User: What surface does this nanobody cover on its target, a bacterial GST N-terminal domain-containing protein?

Target: MSSNSPKLALYYFDACPYCQRVLAQVAELKVEVELCNTFITQEHAAKLYRDTGRTTVPCLYIDNKPMHESKDIIKWLNANVEQLTKIS

Starting nanobody: QVQLVESGGGLVQTGGSLRLSCAASGRSSIYYNIGWFRQAPGKEREFVSSIIILINLTFYANSVKGRFTISRDNAKNTVYLQMNSLKAEDTAVYYCAAADVNGRIKEDGGNVDYWGQGTQVTVSS

The predicted pose of the binder on its target:
């Protein structure tokens, strides 16, 4: 079952404008991404801080490795879209 | 936009205590980390304490560690600075500061988006 597709988790909160840009691109590409809201679940903010030293969002985890900056995240998604798991 | 209102300043003797309050209001005020800075006459404004609100992680200047405690009342969107064992060197105007929750408040204040008006703390011998 193990695919070559990386596992994706996006750390975000709703009112964050840069997060909305990433969410819009995820929706456009129809990529399967776990959504981890840092204002709803404190554990998400705590993990982000442990891994990166900050609670800065958006942050995309790619096989459990964090990537910050919405522009870099969007570039990565676009460049890798063919290899990513899609939703219906 | 965010408004910050400090209160709790005053005159106190060396060794005494005061509690400062910073009430944050405004539509998006929950999206800001809060901190305290102070400025004594003839000196530059300096960092005192801050809190990362999402994880309640606190930071202190070395000069106040062990004496000052920052805390937050989530229900009131209010941050407190409990100041114990006050010294003459603590005399200053204390300012509440707010920075976008996406960033930790920088100790030089360079990423602060909103400042309060300040509250005077005077420690007499």
């Amino acid at each position: 079952m193990s695919s070559n597709s990386p596992k994706l988790a996006l750390y975000y909160f709703d009112a964050c404008p840069y997060c909305q840009r990433v969410l819009a691109q995820v929706a456009e590409l129809k990529v399967e991404v776990e959504l981890c809201n840092t204002f709803i679940t404190q554990e998400h903010a705590a993990k982000l801080y442990r891994d990166t030293g900050r609670t800065t969002v958006p942050c995309l985890y790619i096989d459990n490795k964090p990537m910050h900056e919405s522009k870099d995240i969007i570039k990565w998604l676009n460049a890798n879209v063919e290899q990513l798991t899609k939703i219906s | 936009q965010v408004q910050l209102v400090e209160s709790g300043g005053g005159l106190v003797q060396t060794g005494g205590s005061l509690r400062l309050s910073c009430a944050a209001s405004g539509r998006s005020s929950i999206y800001y980390n809060i901190g305290w800075f102070r400025q004594a006459p003839g000196k530059e404004r300096e960092f005192v304490s801050s809190i990362i609100i999402l994880i309640n992680l606190t930071f202190y200047a070395n000069s106040v560690k062990g004496r000052f405690t920052i805390s937050r009342d989530n229900a009131k969107n209010t941050v407190y600075l409990q100041m114990n064992s006050l010294k003459a060197e603590d005399t200053a105007v204390y300012y509440c500061a707010a920075a976008d929750v996406n960033g930790r408040i920088k100790e030089d204040g360079g990423n602060v988006d909103y400042w309060g008006q300040g509250t005077q703390v005077t420690v007499s011998s």

Advisor: It covers the target's loop residues Phe13, Ala15, Phe39 and Thr55 to Val57, plus helical Ala45, Ala46 and Tyr49. Numbering is sequential along each chain, without an antibody scheme. All structures and binding outcomes here are computed, not measured.

User: Taking that design as the baseline, is Val101Trp predicted to bind better?

Advisor: No, predicted far worse. The binder's Val101, in CDR3, rests against the target's Phe13 and Phe39. Tryptophan yields no reliable pose, perhaps because its double ring cannot fit there.

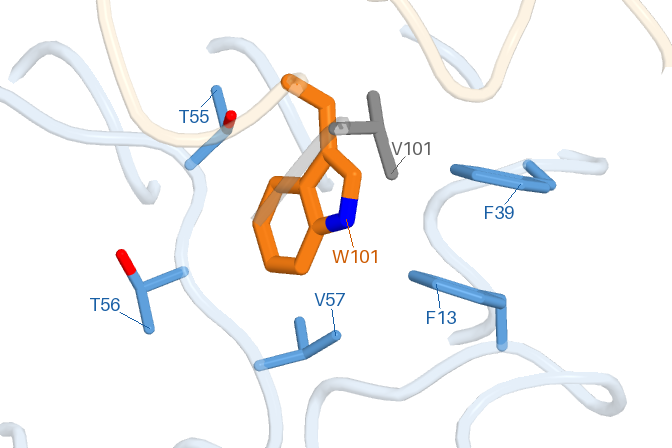
Val101Trp near the target's Phe13 and Phe39, with old side chains gray, new ones orange and target residues blue. In every panel, a dashed line is a polar contact in that particular model; the text counts only contacts that most of the models share.

User: Is Leu54Tyr+Asn102Val expected to increase affinity?

Advisor: No, a large decrease is expected. The binder's Leu54, in CDR2, contacts the target's Phe39 and Ala45, while its Asn102, in CDR3, hydrogen-bonds with the target's Thr56 and Val57. The pose becomes uncertain, and either added bulk or the lost amide could be responsible.

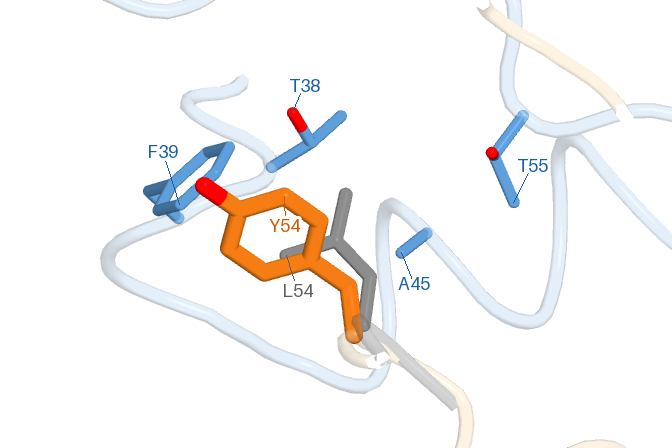
Leu54Tyr, overlaid on the baseline pose, near the target's Phe39 and Ala45.

User: Does Tyr31His outperform the baseline?

Advisor: No, it is predicted to fall far short, with no dependable pose. The binder's Tyr31, in CDR1, lies against the target's Phe13, Ala15 and Phe39, a nonpolar patch that smaller, more polar histidine probably covers poorly.

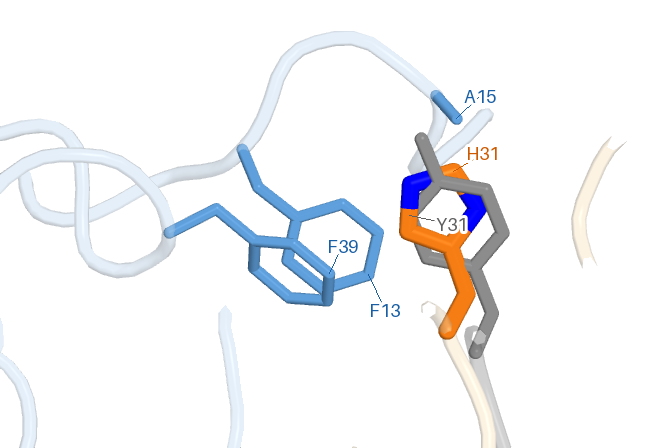
Tyr31His near the target's Phe13, Ala15 and Phe39.

User: Does Ile55Phe leave binding intact?

Advisor: No, predicted binding is badly impaired. The binder's Ile55, in CDR2, nestles among the target's Ala45, Ala46, Tyr49 and Thr55. No convincing placement emerges with phenylalanine, suggesting too little room for a ring.

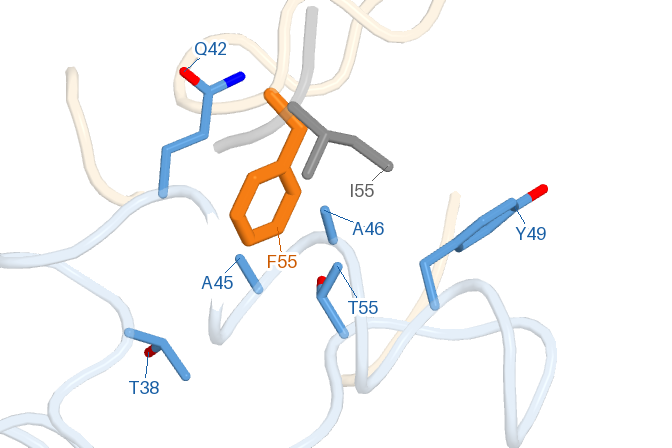
Ile55Phe, overlaid on the baseline pose, near the target's Ala45, Ala46 and Tyr49.

User: Is Ala99Gly+Arg104Glu bad news for binding?

Advisor: No, predicted binding rises, and this becomes the baseline. Neither CDR3 position holds a steady target contact before or after. Elsewhere, the binder's Val101 gains a backbone hydrogen bond to the target's Thr55, which the binder's Ile55 stops touching. The loop may settle differently, though neither mutation can be credited alone.

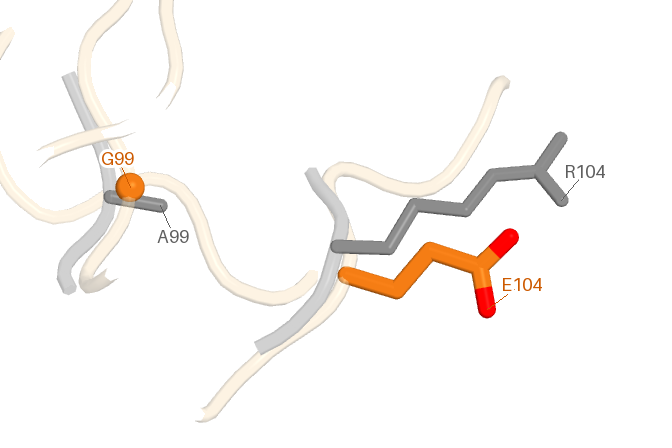
Ala99Gly+Arg104Glu, with no target residue close enough to draw.

User: With Tyr31Trp, would binding suffer?

Advisor: Yes, severely, in the prediction. Tyrosine's fit against the target's Phe13, Ala15 and Phe39 gives way to an uncertain pose. Tryptophan is aromatic too, so shape probably matters here.

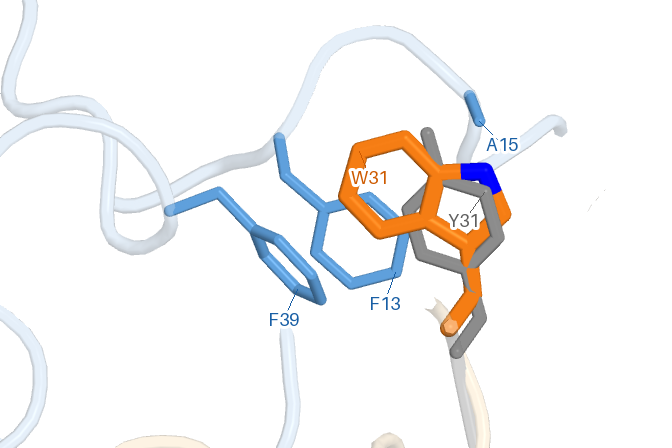
Tyr31Trp near the target's Phe13, Ala15 and Phe39.

User: Is Leu57Pro+Val101Pro+Gly103Asp predicted to be the better binder?

Advisor: No, predicted far worse, without a reliable pose. In the baseline, the binder's Leu57, in CDR2, touches the target's Tyr49, and its Gly103, in CDR3, has no stable contact. Proline could distort either loop and removes the backbone NH at binder position 101, but the effects cannot be separated.

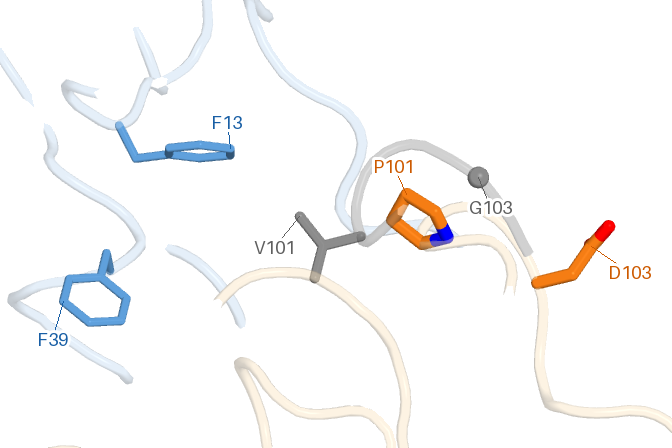
Val101Pro+Gly103Asp near the target's Phe13 and Phe39.

User: Should Tyr31Glu raise affinity?

Advisor: No, a large drop is expected. Glutamate keeps contact with the target's Phe39 but loses Phe13 and Ala15, and the binder's Val101 loses its hydrogen bond to the target's Thr55. A carboxylate seems ill suited to this nonpolar patch.

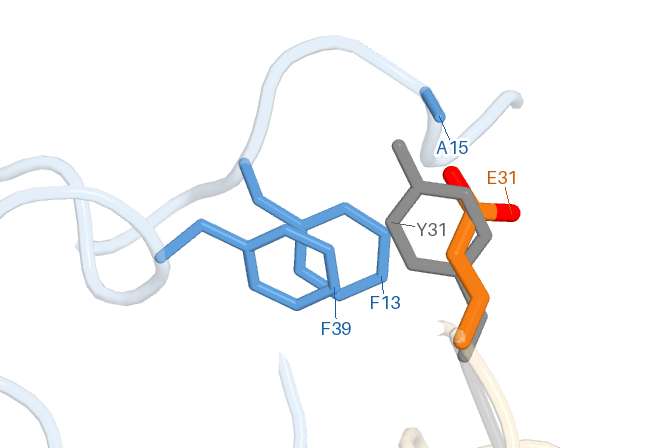
Tyr31Glu near the target's Phe13, Ala15 and Phe39.

User: Does Ile52Met+Leu54Tyr+Leu57Gly beat the baseline?

Advisor: No, it is predicted to trail far behind, with its placement unresolved. In the baseline's CDR2, Ile52 and Leu57 both touch the target's Tyr49, and Leu54 meets the target's Phe39 and Ala45. Reshaping all three may spoil that packing, with no single culprit identifiable.

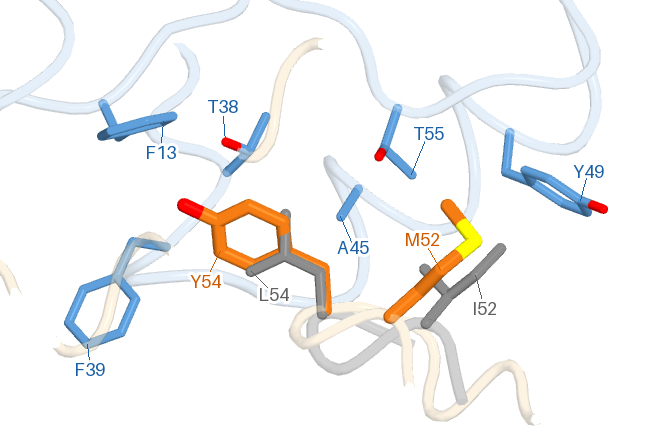
Ile52Met+Leu54Tyr near the target's Phe39, Ala45 and Tyr49.

User: Does binding survive Ile55Val+Leu57Lys+Glu107Pro?

Advisor: Yes, it is predicted to improve, making this the baseline. The smaller valine keeps the target's Ala45 and Tyr49, trading Ala46 for Thr55, which the binder's Leu54 now also reaches. Lysine retains the target's Tyr49, while binder position 107, in CDR3, makes no steady contact either way. CDR2 may sit more snugly, but this variant cannot apportion the gain.

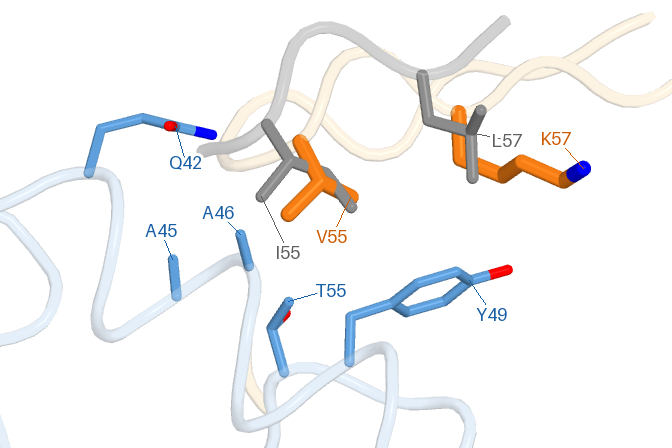
Ile55Val+Leu57Lys near the target's Ala45, Tyr49 and Thr55.

User: Does Lys57Leu+Val101Asn hurt binding?

Advisor: Yes, predicted binding suffers greatly, and no trustworthy pose remains. The binder loses the lysine against the target's Tyr49 and the valine against the target's Phe13 and Phe39. A polar amide plausibly suits those phenylalanines poorly, though both mutations may contribute.

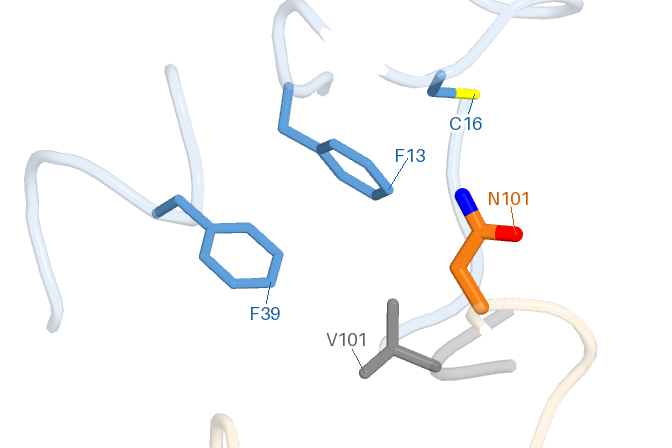
Val101Asn, overlaid on the baseline pose, near the target's Phe13 and Phe39.

User: Would Gly103Asp on its own weaken binding?

Advisor: No, predicted binding improves, and the baseline takes it on. Neither residue touches the target steadily, so contacts do not explain the gain. Its earlier appearance alongside two prolines shows how a combination can hide a useful mutation.

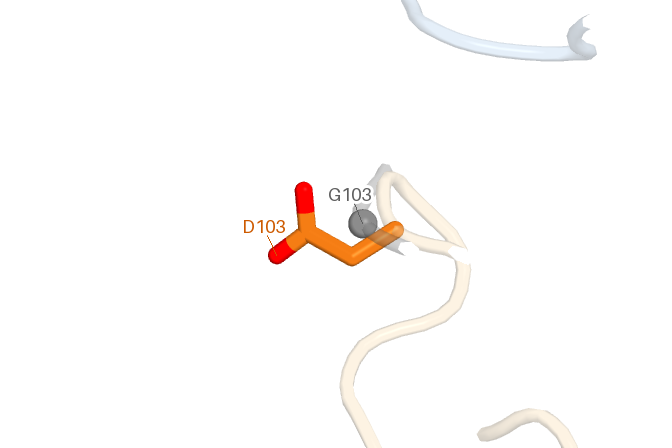
Gly103Asp, with no target residue close enough to draw.

User: Is Tyr31Phe+Asn102Tyr predicted to bind better?

Advisor: No, predicted far worse, with no credible pose. The binder loses the hydroxyl of Tyr31 and the compact amide of Asn102, which fits against the target's Thr56 and Val57. Either loss could matter.

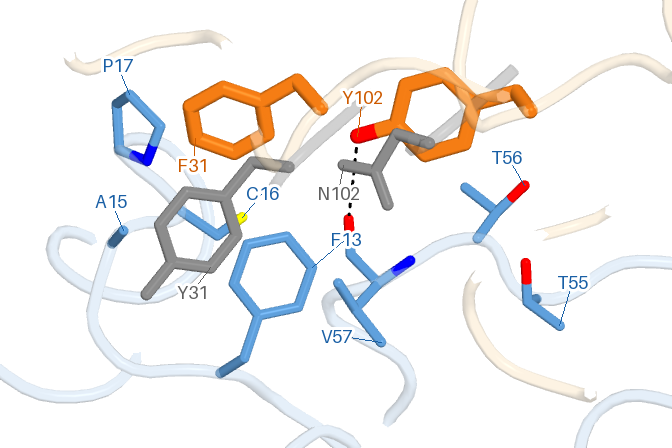
Tyr31Phe+Asn102Tyr near the target's Phe13, Ala15, Thr56 and Val57.

User: Is Ile30Ser+Val55Ile+Asn102Ser expected to strengthen binding?

Advisor: No, a large decrease is expected. Binder position 30, in CDR1, still only grazes the target's Phe39. Isoleucine regains the target's Ala46, while the binder's Leu54 loses the target's Thr55. Ser102 keeps the backbone hydrogen bond to the target's Thr56 and touches Phe13, but loses all contact with the target's Val57. That loss is a plausible cause, though not an isolated one.

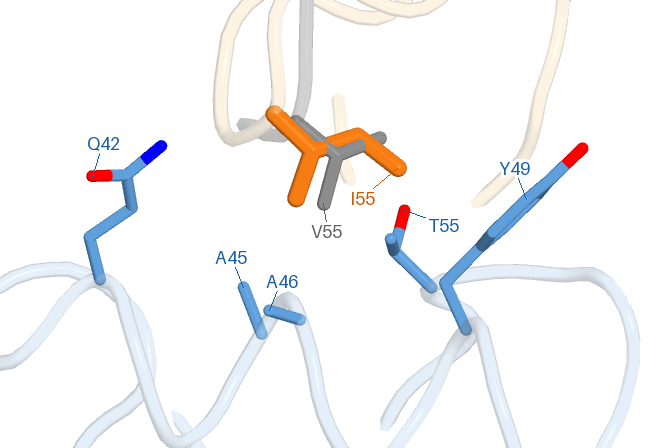
Val55Ile near the target's Ala45, Ala46, Tyr49 and Thr55.

User: Does Ile30Leu outperform the baseline?

Advisor: No, predicted binding is on par, so the baseline stays. Both side chains merely brush the target's Phe39, which probably leaves little to gain or lose.

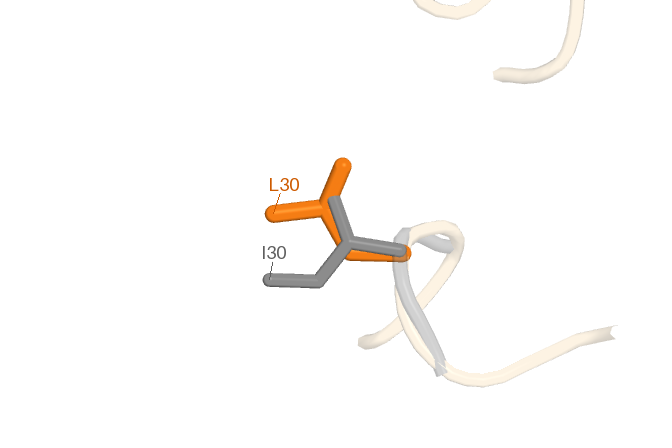
Ile30Leu, with no target residue close enough to draw.

User: Does Lys57Leu alone leave binding intact?

Advisor: No, predicted binding weakens. Both residues lie against the target's Tyr49, so the contacts do not settle why. Lysine's charged tip may favor the aromatic ring or the surrounding water.

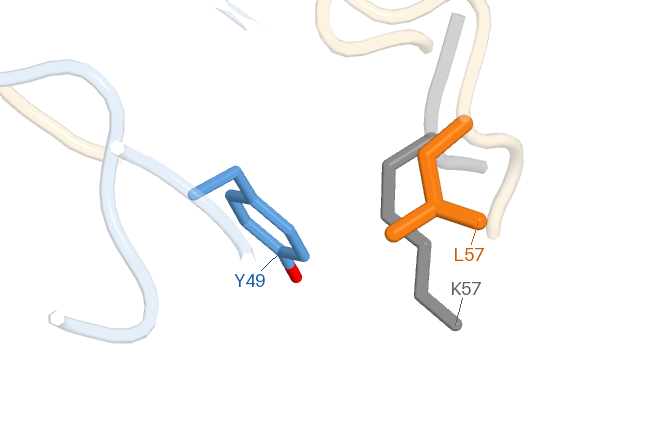
Lys57Leu near the target's Tyr49.

User: Is Ile30His+Tyr31Leu+Glu104Tyr bad news?

Advisor: Yes, predicted binding falls sharply despite added contacts. Histidine presses on the target's Phe39, and leucine keeps the target's Phe13, Ala15 and Phe39. Where glutamate only skims the target's Gly53, tyrosine hydrogen-bonds to its backbone and touches the target's Arg54. Losing the ring at binder position 31, or the charge at 104, might outweigh these gains.

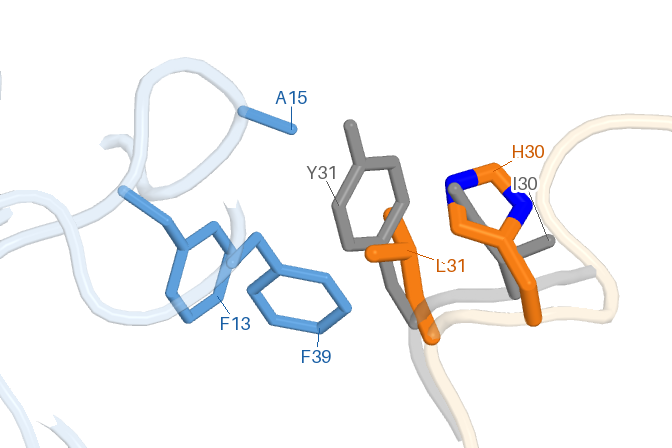
Ile30His+Tyr31Leu near the target's Phe13, Ala15 and Phe39.

User: With Leu54Glu, would binding suffer?

Advisor: Yes, a large loss is predicted. Leucine sits against the target's Thr38, Phe39 and Thr55. Glutamate hydrogen-bonds to both threonines and touches the target's Phe39 and Ala45, but those bonds probably cannot repay the cost of partly burying a charge.

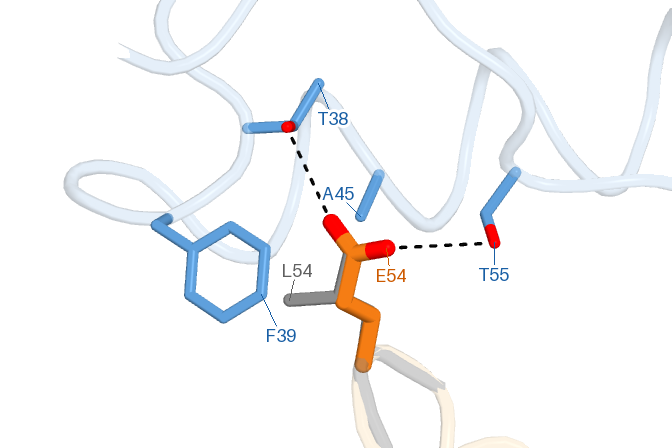
Leu54Glu near the target's Thr38, Phe39, Ala45 and Thr55.

User: Which design comes out best, and what does this target want?

Advisor: The best carries Ile55Val+Leu57Lys+Ala99Gly+Gly103Asp+Arg104Glu+Glu107Pro. It is predicted to bind far better than the start, with a confidently modelled interface.

Final nanobody: QVQLVESGGGLVQTGGSLRLSCAASGRSSIYYNIGWFRQAPGKEREFVSSIIILVNKTFYANSVKGRFTISRDNAKNTVYLQMNSLKAEDTAVYYCAAGDVNDEIKPDGGNVDYWGQGTQVTVSS

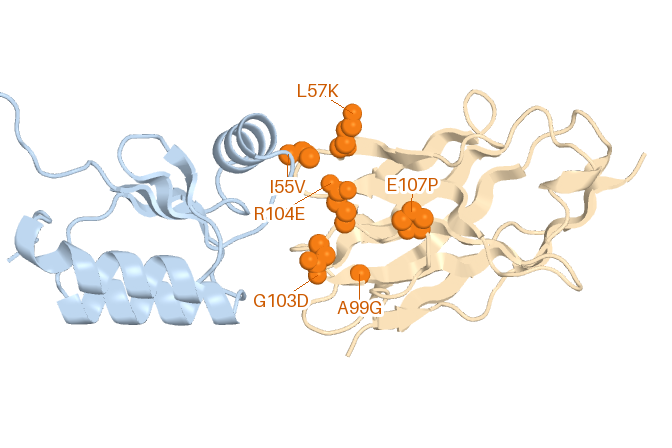
The final complex, target pale blue and binder pale orange, with side chains that differ from the start as orange spheres.

The predictions favor keeping the binder's Tyr31, Leu54 and Val101 as a closely fitted, largely nonpolar cover around the target's Phe13 and Phe39, joined by the binder's Ile53 against Phe39. They also favor the binder's Asn102 for hydrogen bonding to the target's Thr56 and Val57, although it is only ever replaced in combinations.

Against the target's helix, they favor a small branched side chain at binder position 55, and lysine over leucine at 57. The modelled gains in CDR3 come from positions with little direct contact: aspartate at 103 by itself, and glycine at 99, glutamate at 104 and proline at 107 within combinations.

They argue against tryptophan at binder positions 31 and 101, phenylalanine at 55, histidine at 31, and glutamate at 31 or 54, even where it adds hydrogen bonds.